# Side-chain edits in a minibinder against a bacterial response regulatory domain

The target was a bacterial response regulatory domain-containing protein, possibly a single domain of it.

Target sequence: MAKRVLVVDDDEGIREVIQLSLESKTDWTVWTAASGKEGISIAQSKPLDLILIDVVMPEEDGIAVYKKLQDRESTRTIPVLLLTGNTDVSDQKEFMALGVDGIITKPFKYEVLAQTIAQTVGW

Starting minibinder, 74 residues: SYRRYRRLSPLQIVQQVGREVRAEGGSEEEQVRQLLLRLKRIAAEAPPPMRRKLELHVELLEADREAIEYVVRQ

A model of the two together, with the target as the first chain:
């Protein structure tokens, strides 16, 4: 199924490896953003089925980005998955309580990332 | 060498080397082998930030035949 996915991560190497992994396995359209600000701009202008947001970013963390997406009618309904190295169960429950659609924990195997995303969001 | 690619992003380097090995012909298996060999050489010559990014791509490609085939077929 053709999906439209945005990846928000300040690390160019990780961002591009995620893009290659998804595009090599799927017919998805993948946009990338290096910052929360760029990610929000893309989410306002592109028809997205999912946003993947890295939690730890230098200027604006992924939680703050998620909250901004929720504050706007045009982006509020886009499903969001968080990428995090945090395996603490209570922290992950707190993330889910914010209303995100799921969490993908690092480290993950890039070669199965598309499958993991689809399973997490129910595609 | 890395100098030829210094203005490209890590993914652009992967894609450009893929096009170069495809253009040289040979079997797809030879193209895959050449892609990995050249990317490793480029990474070894690259400055540390770029080297890390290229090494992430090499790790993906070494673990994922579909990803390598995608690169050489583009």
């Amino acid at each position: 199924m053709a999906k439209r996915v945005l990846v928000v991560d300040d690390d160019e190497g990780i961002r591009e490896v995620i893009q290659l992994s998804l595009e090599s396995k799927t017919d998805w359209t993948v946009w990338t953003a290096a910052s929360g600000k760029e990610g929000i701009s893309i989410a306002q202008s592109k028809p997205l089925d999912l946003i993947l947001i890295d939690v730890v970013m230098p200027e604006e963390d992924g939680i703050a980005v998620y909250k901004k997406l929720q504050d706007r009618e045009s982006t509020r309904t886009i499903p969001v998955l968080l990428l995090t190295g945090n395996t603490d169960v209570s922290d992950q429950k707190e993330f889910m309580a914010l209303g995100v659609d799921g969490i993908i924990t690092k480290p993950f195997k890039y070669e199965v990332l598309a499958q993991t995303i689809a399973q997490t969001v129910g595609w | 060498s890395y100098r030829r690619y210094r203005r490209l992003s890590p993914l652009q380097i992967v894609q450009q080397v893929g096009r170069e090995v495809r253009a040289e012909g040979g079997s797809e298996e030879e193209q895959v082998r050449q892609l990995l060999l050249r990317l490793k050489r480029i990474a070894a010559e690259a400055p540390p930030p770029m080297r890390r990014k290229l090494e992430l791509h090499v790790e993906l490609l070494e673990a994922d035949r579909e990803a390598i085939e995608y690169v050489v077929r583009q």

The site was mostly helical, running from target Glu12 to Lys25, with Tyr110 and Glu111 contributed by a loop. Its nonpolar middle, including Val17 and Leu20, lay between acidic Glu12 and Glu16 at one end and basic Lys25 at the other. The binder faced it with helices 1, 3 and 4 and adjoining loops. Every structure and binding outcome described here was computed, not measured.

1. For binding to the target, Pro10Lys was predicted to be highly detrimental. Binder Pro10, in helix 1, had rested against target Glu12, and the variant could not be placed reliably. Although lysine might have paired with that glutamate, the rigid proline ring may have mattered more for shaping the start of the helix.

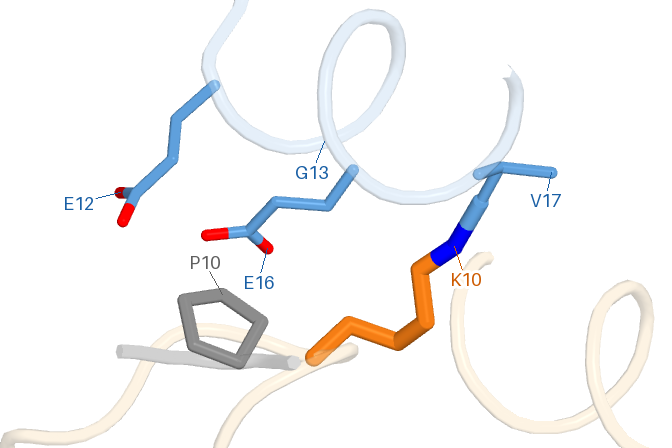
Pro10Lys near target Glu12, Gly13, Glu16 and Val17, with the old side chain gray, the new one orange and target residues blue. Only one of the repeated predictions is pictured each time, with dashes for its possible hydrogen bonds; the discussion ignores those that don't recur across predictions.

2. Modeling suggested that, upon Tyr70Glu, the binder lost much of its affinity. Tyr70, in binder helix 4, had covered target Leu20, Glu23 and Ser24; with glutamate, no dependable binding mode emerged. The edit removed a broad aromatic surface and probably brought a repelling charge toward target Glu23.

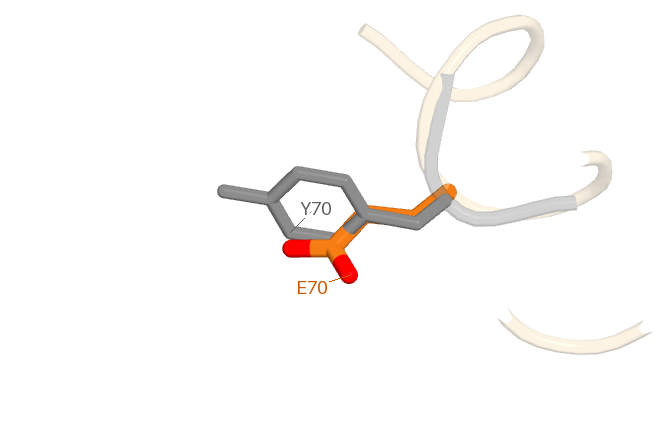
Tyr70Glu, with the old binder laid onto the new pose and no target residue close enough to draw.

3. Leu60Phe: a far better binder, by prediction. Leu60, in binder helix 3, had touched target Val17, Leu20, Ser21 and Tyr110. Phenylalanine kept these partners and also reached target Glu111, suggesting that its larger, flat ring better filled the space between the target's helix and loop. This variant became the running best.

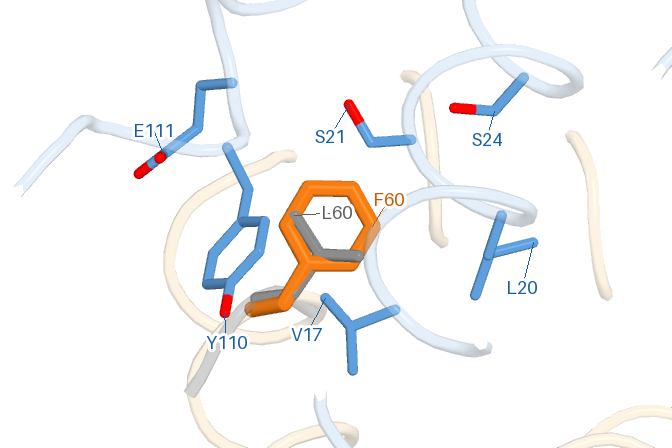
Leu60Phe among target Val17, Leu20, Ser21, Ser24, Tyr110 and Glu111.

4. Judged by the models, Leu11Ser was a large loss for binding. In binder helix 1, Leu11 had made a backbone hydrogen bond to target Glu16 and lain against Glu16, Gln19 and Leu20. The serine variant had no trustworthy placement. Serine has the same backbone, so the missing nonpolar bulk was the likelier cause.

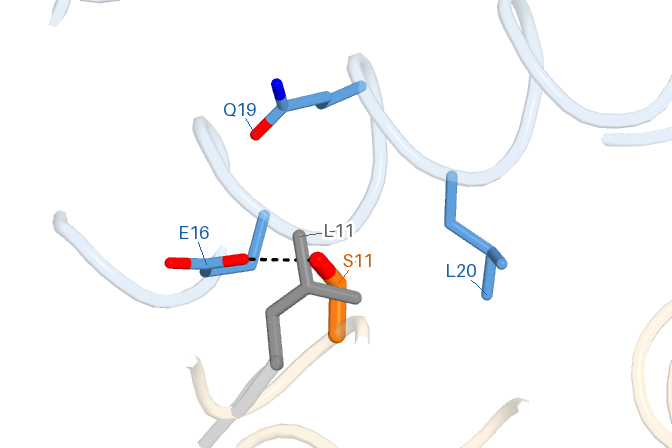
Leu11Ser beside target Glu16, Gln19 and Leu20.

5. The Tyr70Thr variant showed much poorer predicted binding. Tyrosine's packing against target Leu20, Glu23 and Ser24 again gave way to an uncertain complex. Because threonine is uncharged, repulsion could not explain both this result and round 2; loss of the ring was their common feature.

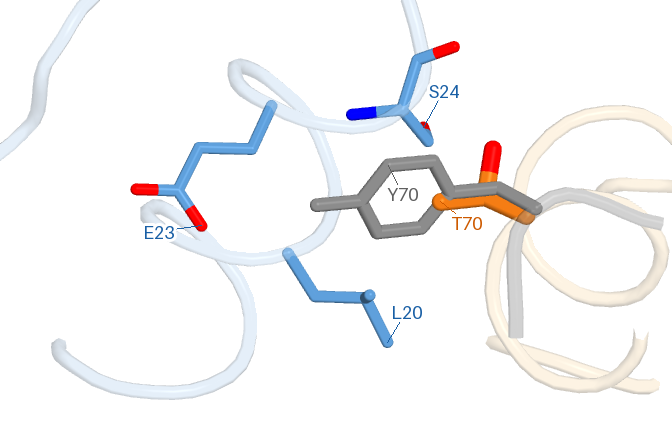
Tyr70Thr beside target Leu20, Glu23 and Ser24.

6. The binder with Ala67Val was a far weaker predicted hit than the running best. Ala67, in binder helix 4, had only grazed target Ser24, yet valine left the binding mode unresolved. Its branched side chain may have crowded the interface or suited the helix less well.

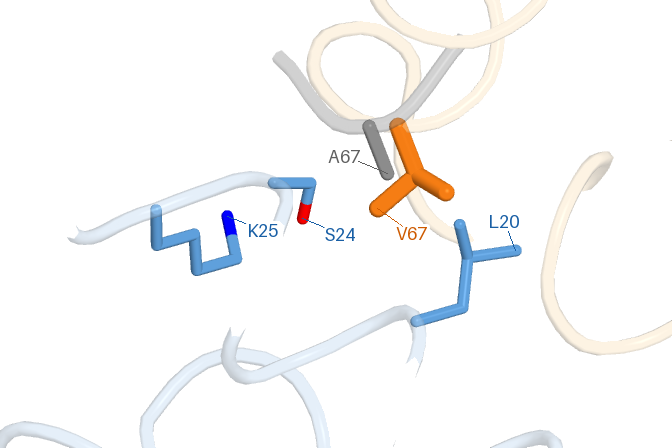
Ala67Val near target Leu20, Ser24 and Lys25.

7. For target binding, Asp64Tyr was computed to be strongly detrimental. From a binder loop, Asp64 had formed a salt bridge with target Lys25 and touched Glu111. The variant could not be positioned with confidence, plausibly because a bulky, neutral ring could not replace a compact charge partner.

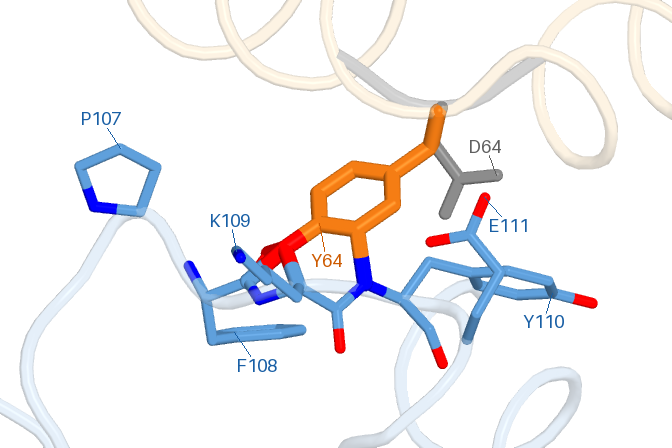
Asp64Tyr, with the old binder laid onto the new pose, near target Pro107 through Glu111.

8. Modeling indicated that, upon Phe60Ile, the binder's affinity fell sharply. Isoleucine retained target Val17 and Tyr110 but lost Leu20, Ser21 and Glu111. Binder Lys53, Leu56 and Val71 also lost their packing against target Glu12, Gly13 and Leu20, respectively. Together with round 3, this implied that position 60 needed size and shape as well as hydrophobicity.

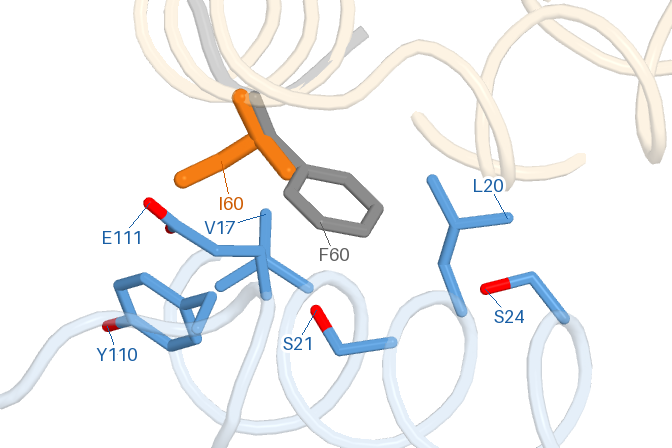
Phe60Ile among target Val17, Leu20, Ser21, Ser24, Tyr110 and Glu111.

9. Asp64Gln/Glu66Arg: a much worse binder in the predictions. Binder Asp64 and Glu66, the latter in helix 4, had both formed salt bridges with target Lys25. With one neutralized and the other made positive, no reliable complex appeared. Lost charge complementarity was a reasonable explanation, although the two edits' effects could not be separated.

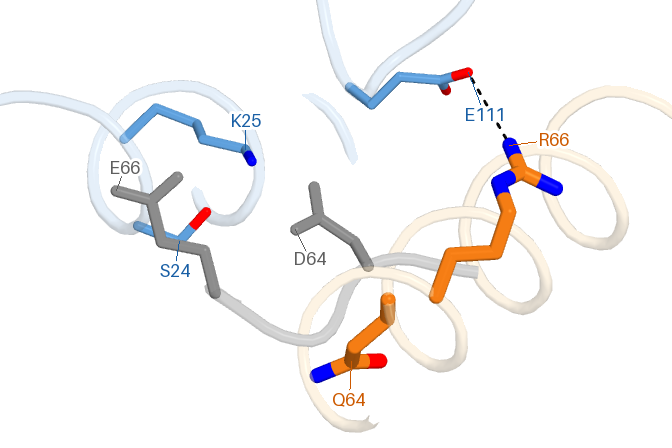
Asp64Gln/Glu66Arg near target Ser24, Lys25 and Glu111.

10. On the computed evidence, Leu11Ile was a loss for binding. Isoleucine preserved the backbone hydrogen bond to target Glu16 and the packing against Glu16 and Gln19, but no longer reached Leu20. A new contact between binder Pro10 and target Glu16 did not compensate. Leucine, which branches farther from the backbone, apparently fitted this surface better.

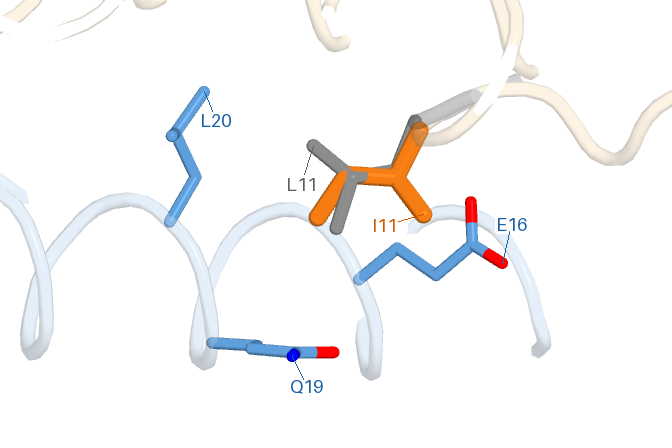
Leu11Ile beside target Glu16, Gln19 and Leu20.

11. The Leu11Thr variant showed far poorer binding in the models. Where leucine had engaged target Glu16, Gln19 and Leu20, threonine gave no convincing arrangement. Both small polar replacements had now fared worse than isoleucine, suggesting that nonpolar bulk came first here and exact shape second.

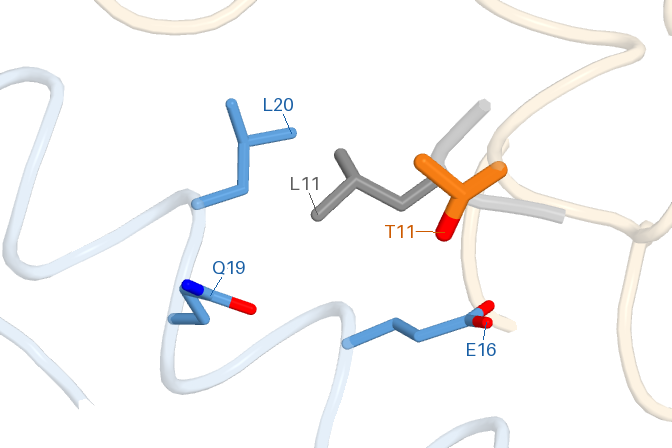
Leu11Thr beside target Glu16, Gln19 and Leu20.

12. With Lys53Arg, the binder was predicted to be a weaker hit than the running best. Lys53, in binder helix 3, had contacted target Glu12 and Gly13 and formed a salt bridge with Glu12. Arginine kept these interactions and added a bridge to target Glu16. However, binder Ser9 and Leu11 lost their hydrogen bonds to that glutamate, and binder Pro10 parted from target Glu12. The new bridge seemed to displace more useful interactions.

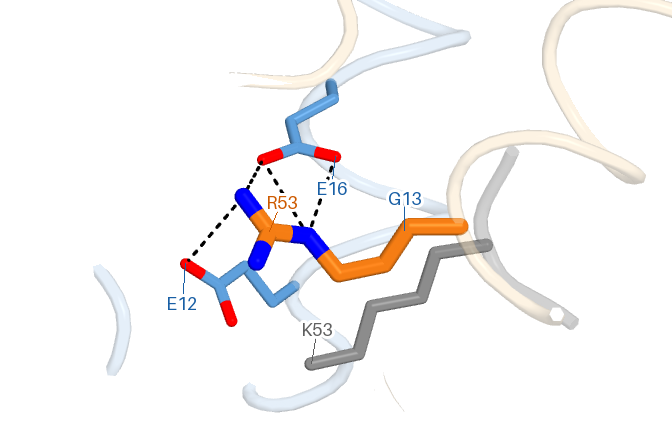
Lys53Arg near target Glu12, Gly13 and Glu16.

13. For predicted binding, Leu56Arg was severely detrimental. Leu56, in binder helix 3, lay against target Gly13, Ile14 and Val17 in the running best. Arginine touched the same residues, so the contacts alone did not explain the result. Burying a charge against this nonpolar patch was one likely cost.

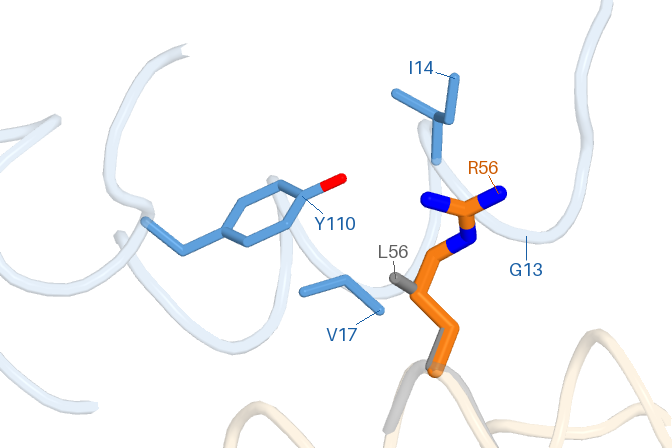
Leu56Arg near target Gly13, Ile14, Val17 and Tyr110.

14. Modeling suggested that, upon Glu69Val, the binder gained a great deal of affinity. Neither residue at this helix 4 position made lasting contact with the target, leaving the gain unexplained by direct interactions. An effect on the binder's own packing or charge was possible. Val69 joined Phe60 in the running best.

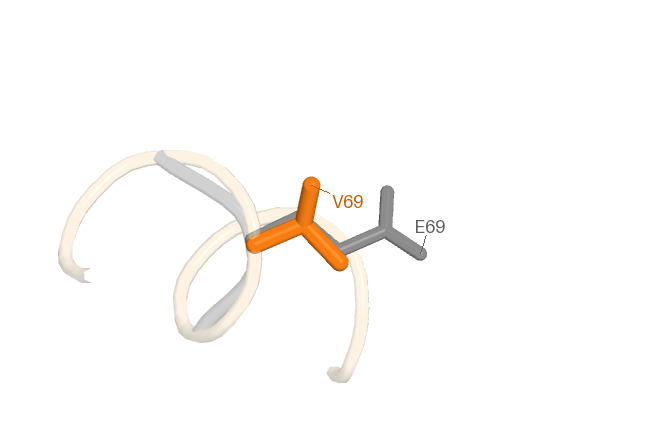
Glu69Val, with no target residue close enough to draw.

15. Leu56Val: a far worse binder, as modeled. Valine still met target Val17 but fell short of Gly13 and Ile14, and a salt bridge between binder Arg52 and target Asp11 disappeared. Position 56 appeared to need leucine's reach as well as its nonpolar character.

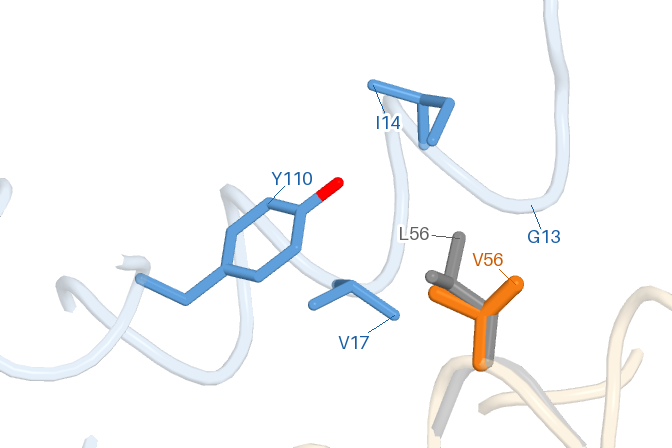
Leu56Val near target Gly13, Ile14, Val17 and Tyr110.

16. As the predictions had it, Pro10Tyr/His57Tyr was a major loss for binding. Binder Pro10 had touched target Glu12, while His57, in binder helix 3, had met target Glu16 and Val17. The double variant's placement was uncertain. Round 1 made removal of the proline a suspect, but neither tyrosine was tested alone.

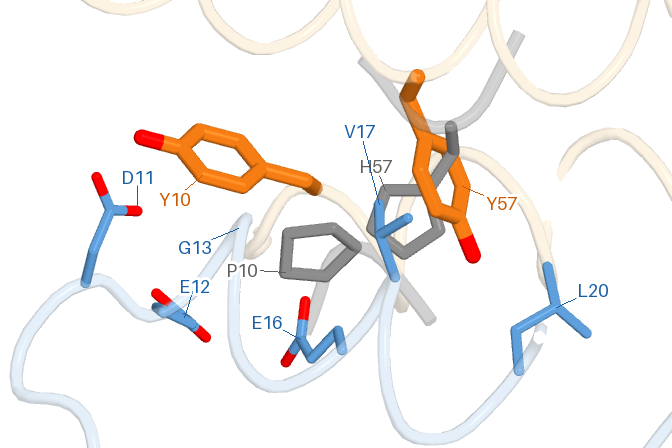
Pro10Tyr/His57Tyr near target Glu12, Gly13, Glu16, Val17 and Leu20.

17. The Ile68Ala variant showed better predicted binding. This position in binder helix 4 had no persistent target partner before or after, so the contacts offered no explanation. Alanine favors helices and may have steadied the segment bearing Glu66 and Tyr70. The edit was carried forward.

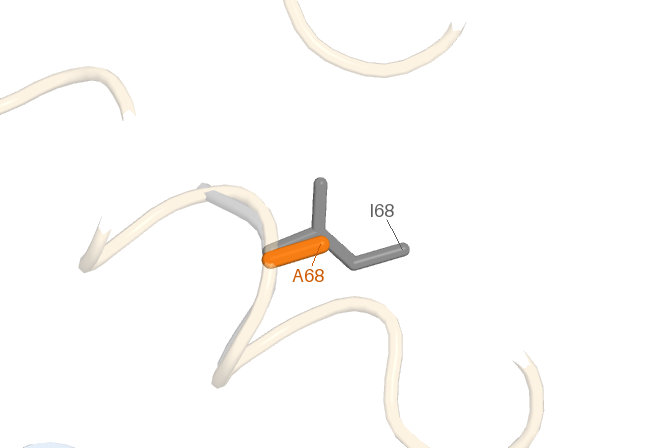
Ile68Ala, with no target residue near enough to show.

18. The binder with Leu56Tyr/Glu66Trp was a much weaker computed hit than the running best. Tyrosine kept leucine's contacts with target Gly13, Ile14 and Val17 and added packing and a hydrogen bond to Tyr110. Tryptophan still touched target Lys25 but could not form the salt bridge, and binder Phe60 lost contact with target Glu111. The missing charge, crowding at position 56, or both may have outweighed the new bond.

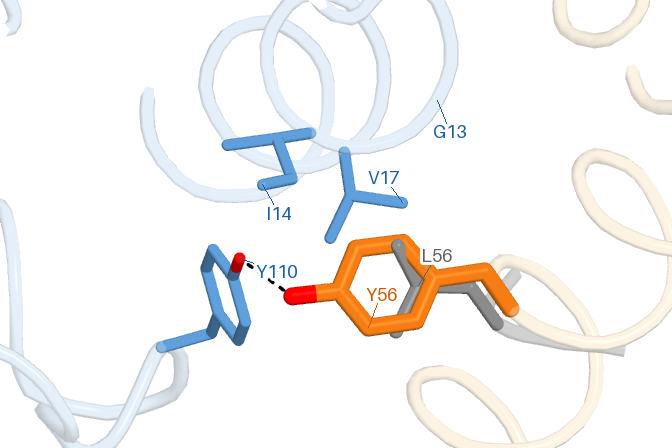
Leu56Tyr near target Gly13, Ile14, Val17 and Tyr110.

19. For binding to the target, Leu37Arg/His57Phe was predicted to be beneficial. Position 37, in binder helix 2, made no consistent target contact with either side chain. Phe57 kept histidine's contacts with target Glu16 and Val17 and extended to Leu20. A more hydrophobic ring plausibly suited that surface, but neither edit could be credited alone. Both were kept.

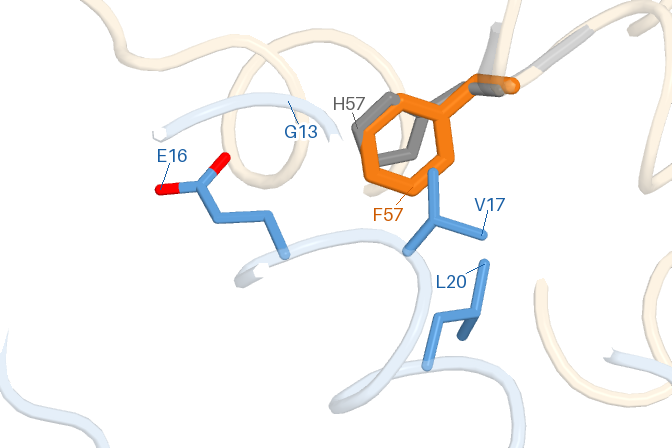
His57Phe near target Gly13, Glu16, Val17 and Leu20.

The best design overall was Leu37Arg/His57Phe/Leu60Phe/Ile68Ala/Glu69Val. It was predicted to bind far better than the start, and its interface was modeled with confidence.

Final sequence: SYRRYRRLSPLQIVQQVGREVRAEGGSEEEQVRQLLRRLKRIAAEAPPPMRRKLELFVEFLEADREAAVYVVRQ

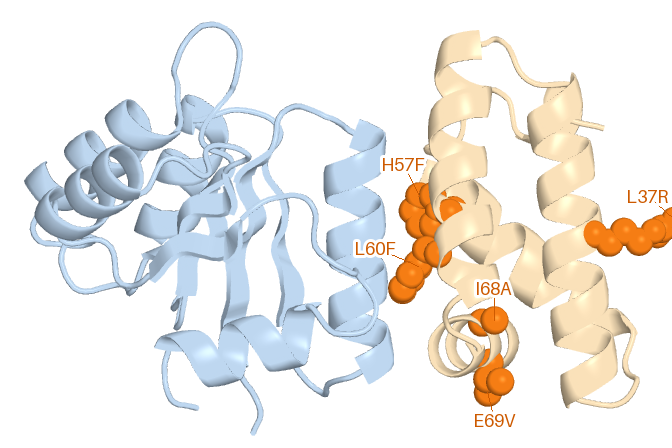
The final complex, with the target pale blue, the binder pale orange and side chains that differ from the start as orange spheres.

Against this target, the predictions favored a closely fitted nonpolar center over target Val17 and Leu20. On the binder, that meant phenylalanine at 60, leucines at 11 and 56, and tyrosine at 70, with Val71 alongside. Phenylalanine at 57 was favored in combination with Arg37.

At the edges, the favored designs kept binder Lys53 and Pro10 against target Glu12, binder Ser9 and the Leu11 backbone hydrogen-bonded to target Glu16, and acidic binder residues at 64 and 66 paired with target Lys25. In binder helix 4, alanines at 67 and 68 and valine at 69 were preferred despite little or no target contact.

The predictions disfavored shortening the central side chains or giving them a charge, replacing binder Pro10, enlarging binder Ala67, and removing the acids facing target Lys25. Nor did they reward an extra salt bridge or hydrogen bond when existing interactions were lost along with it.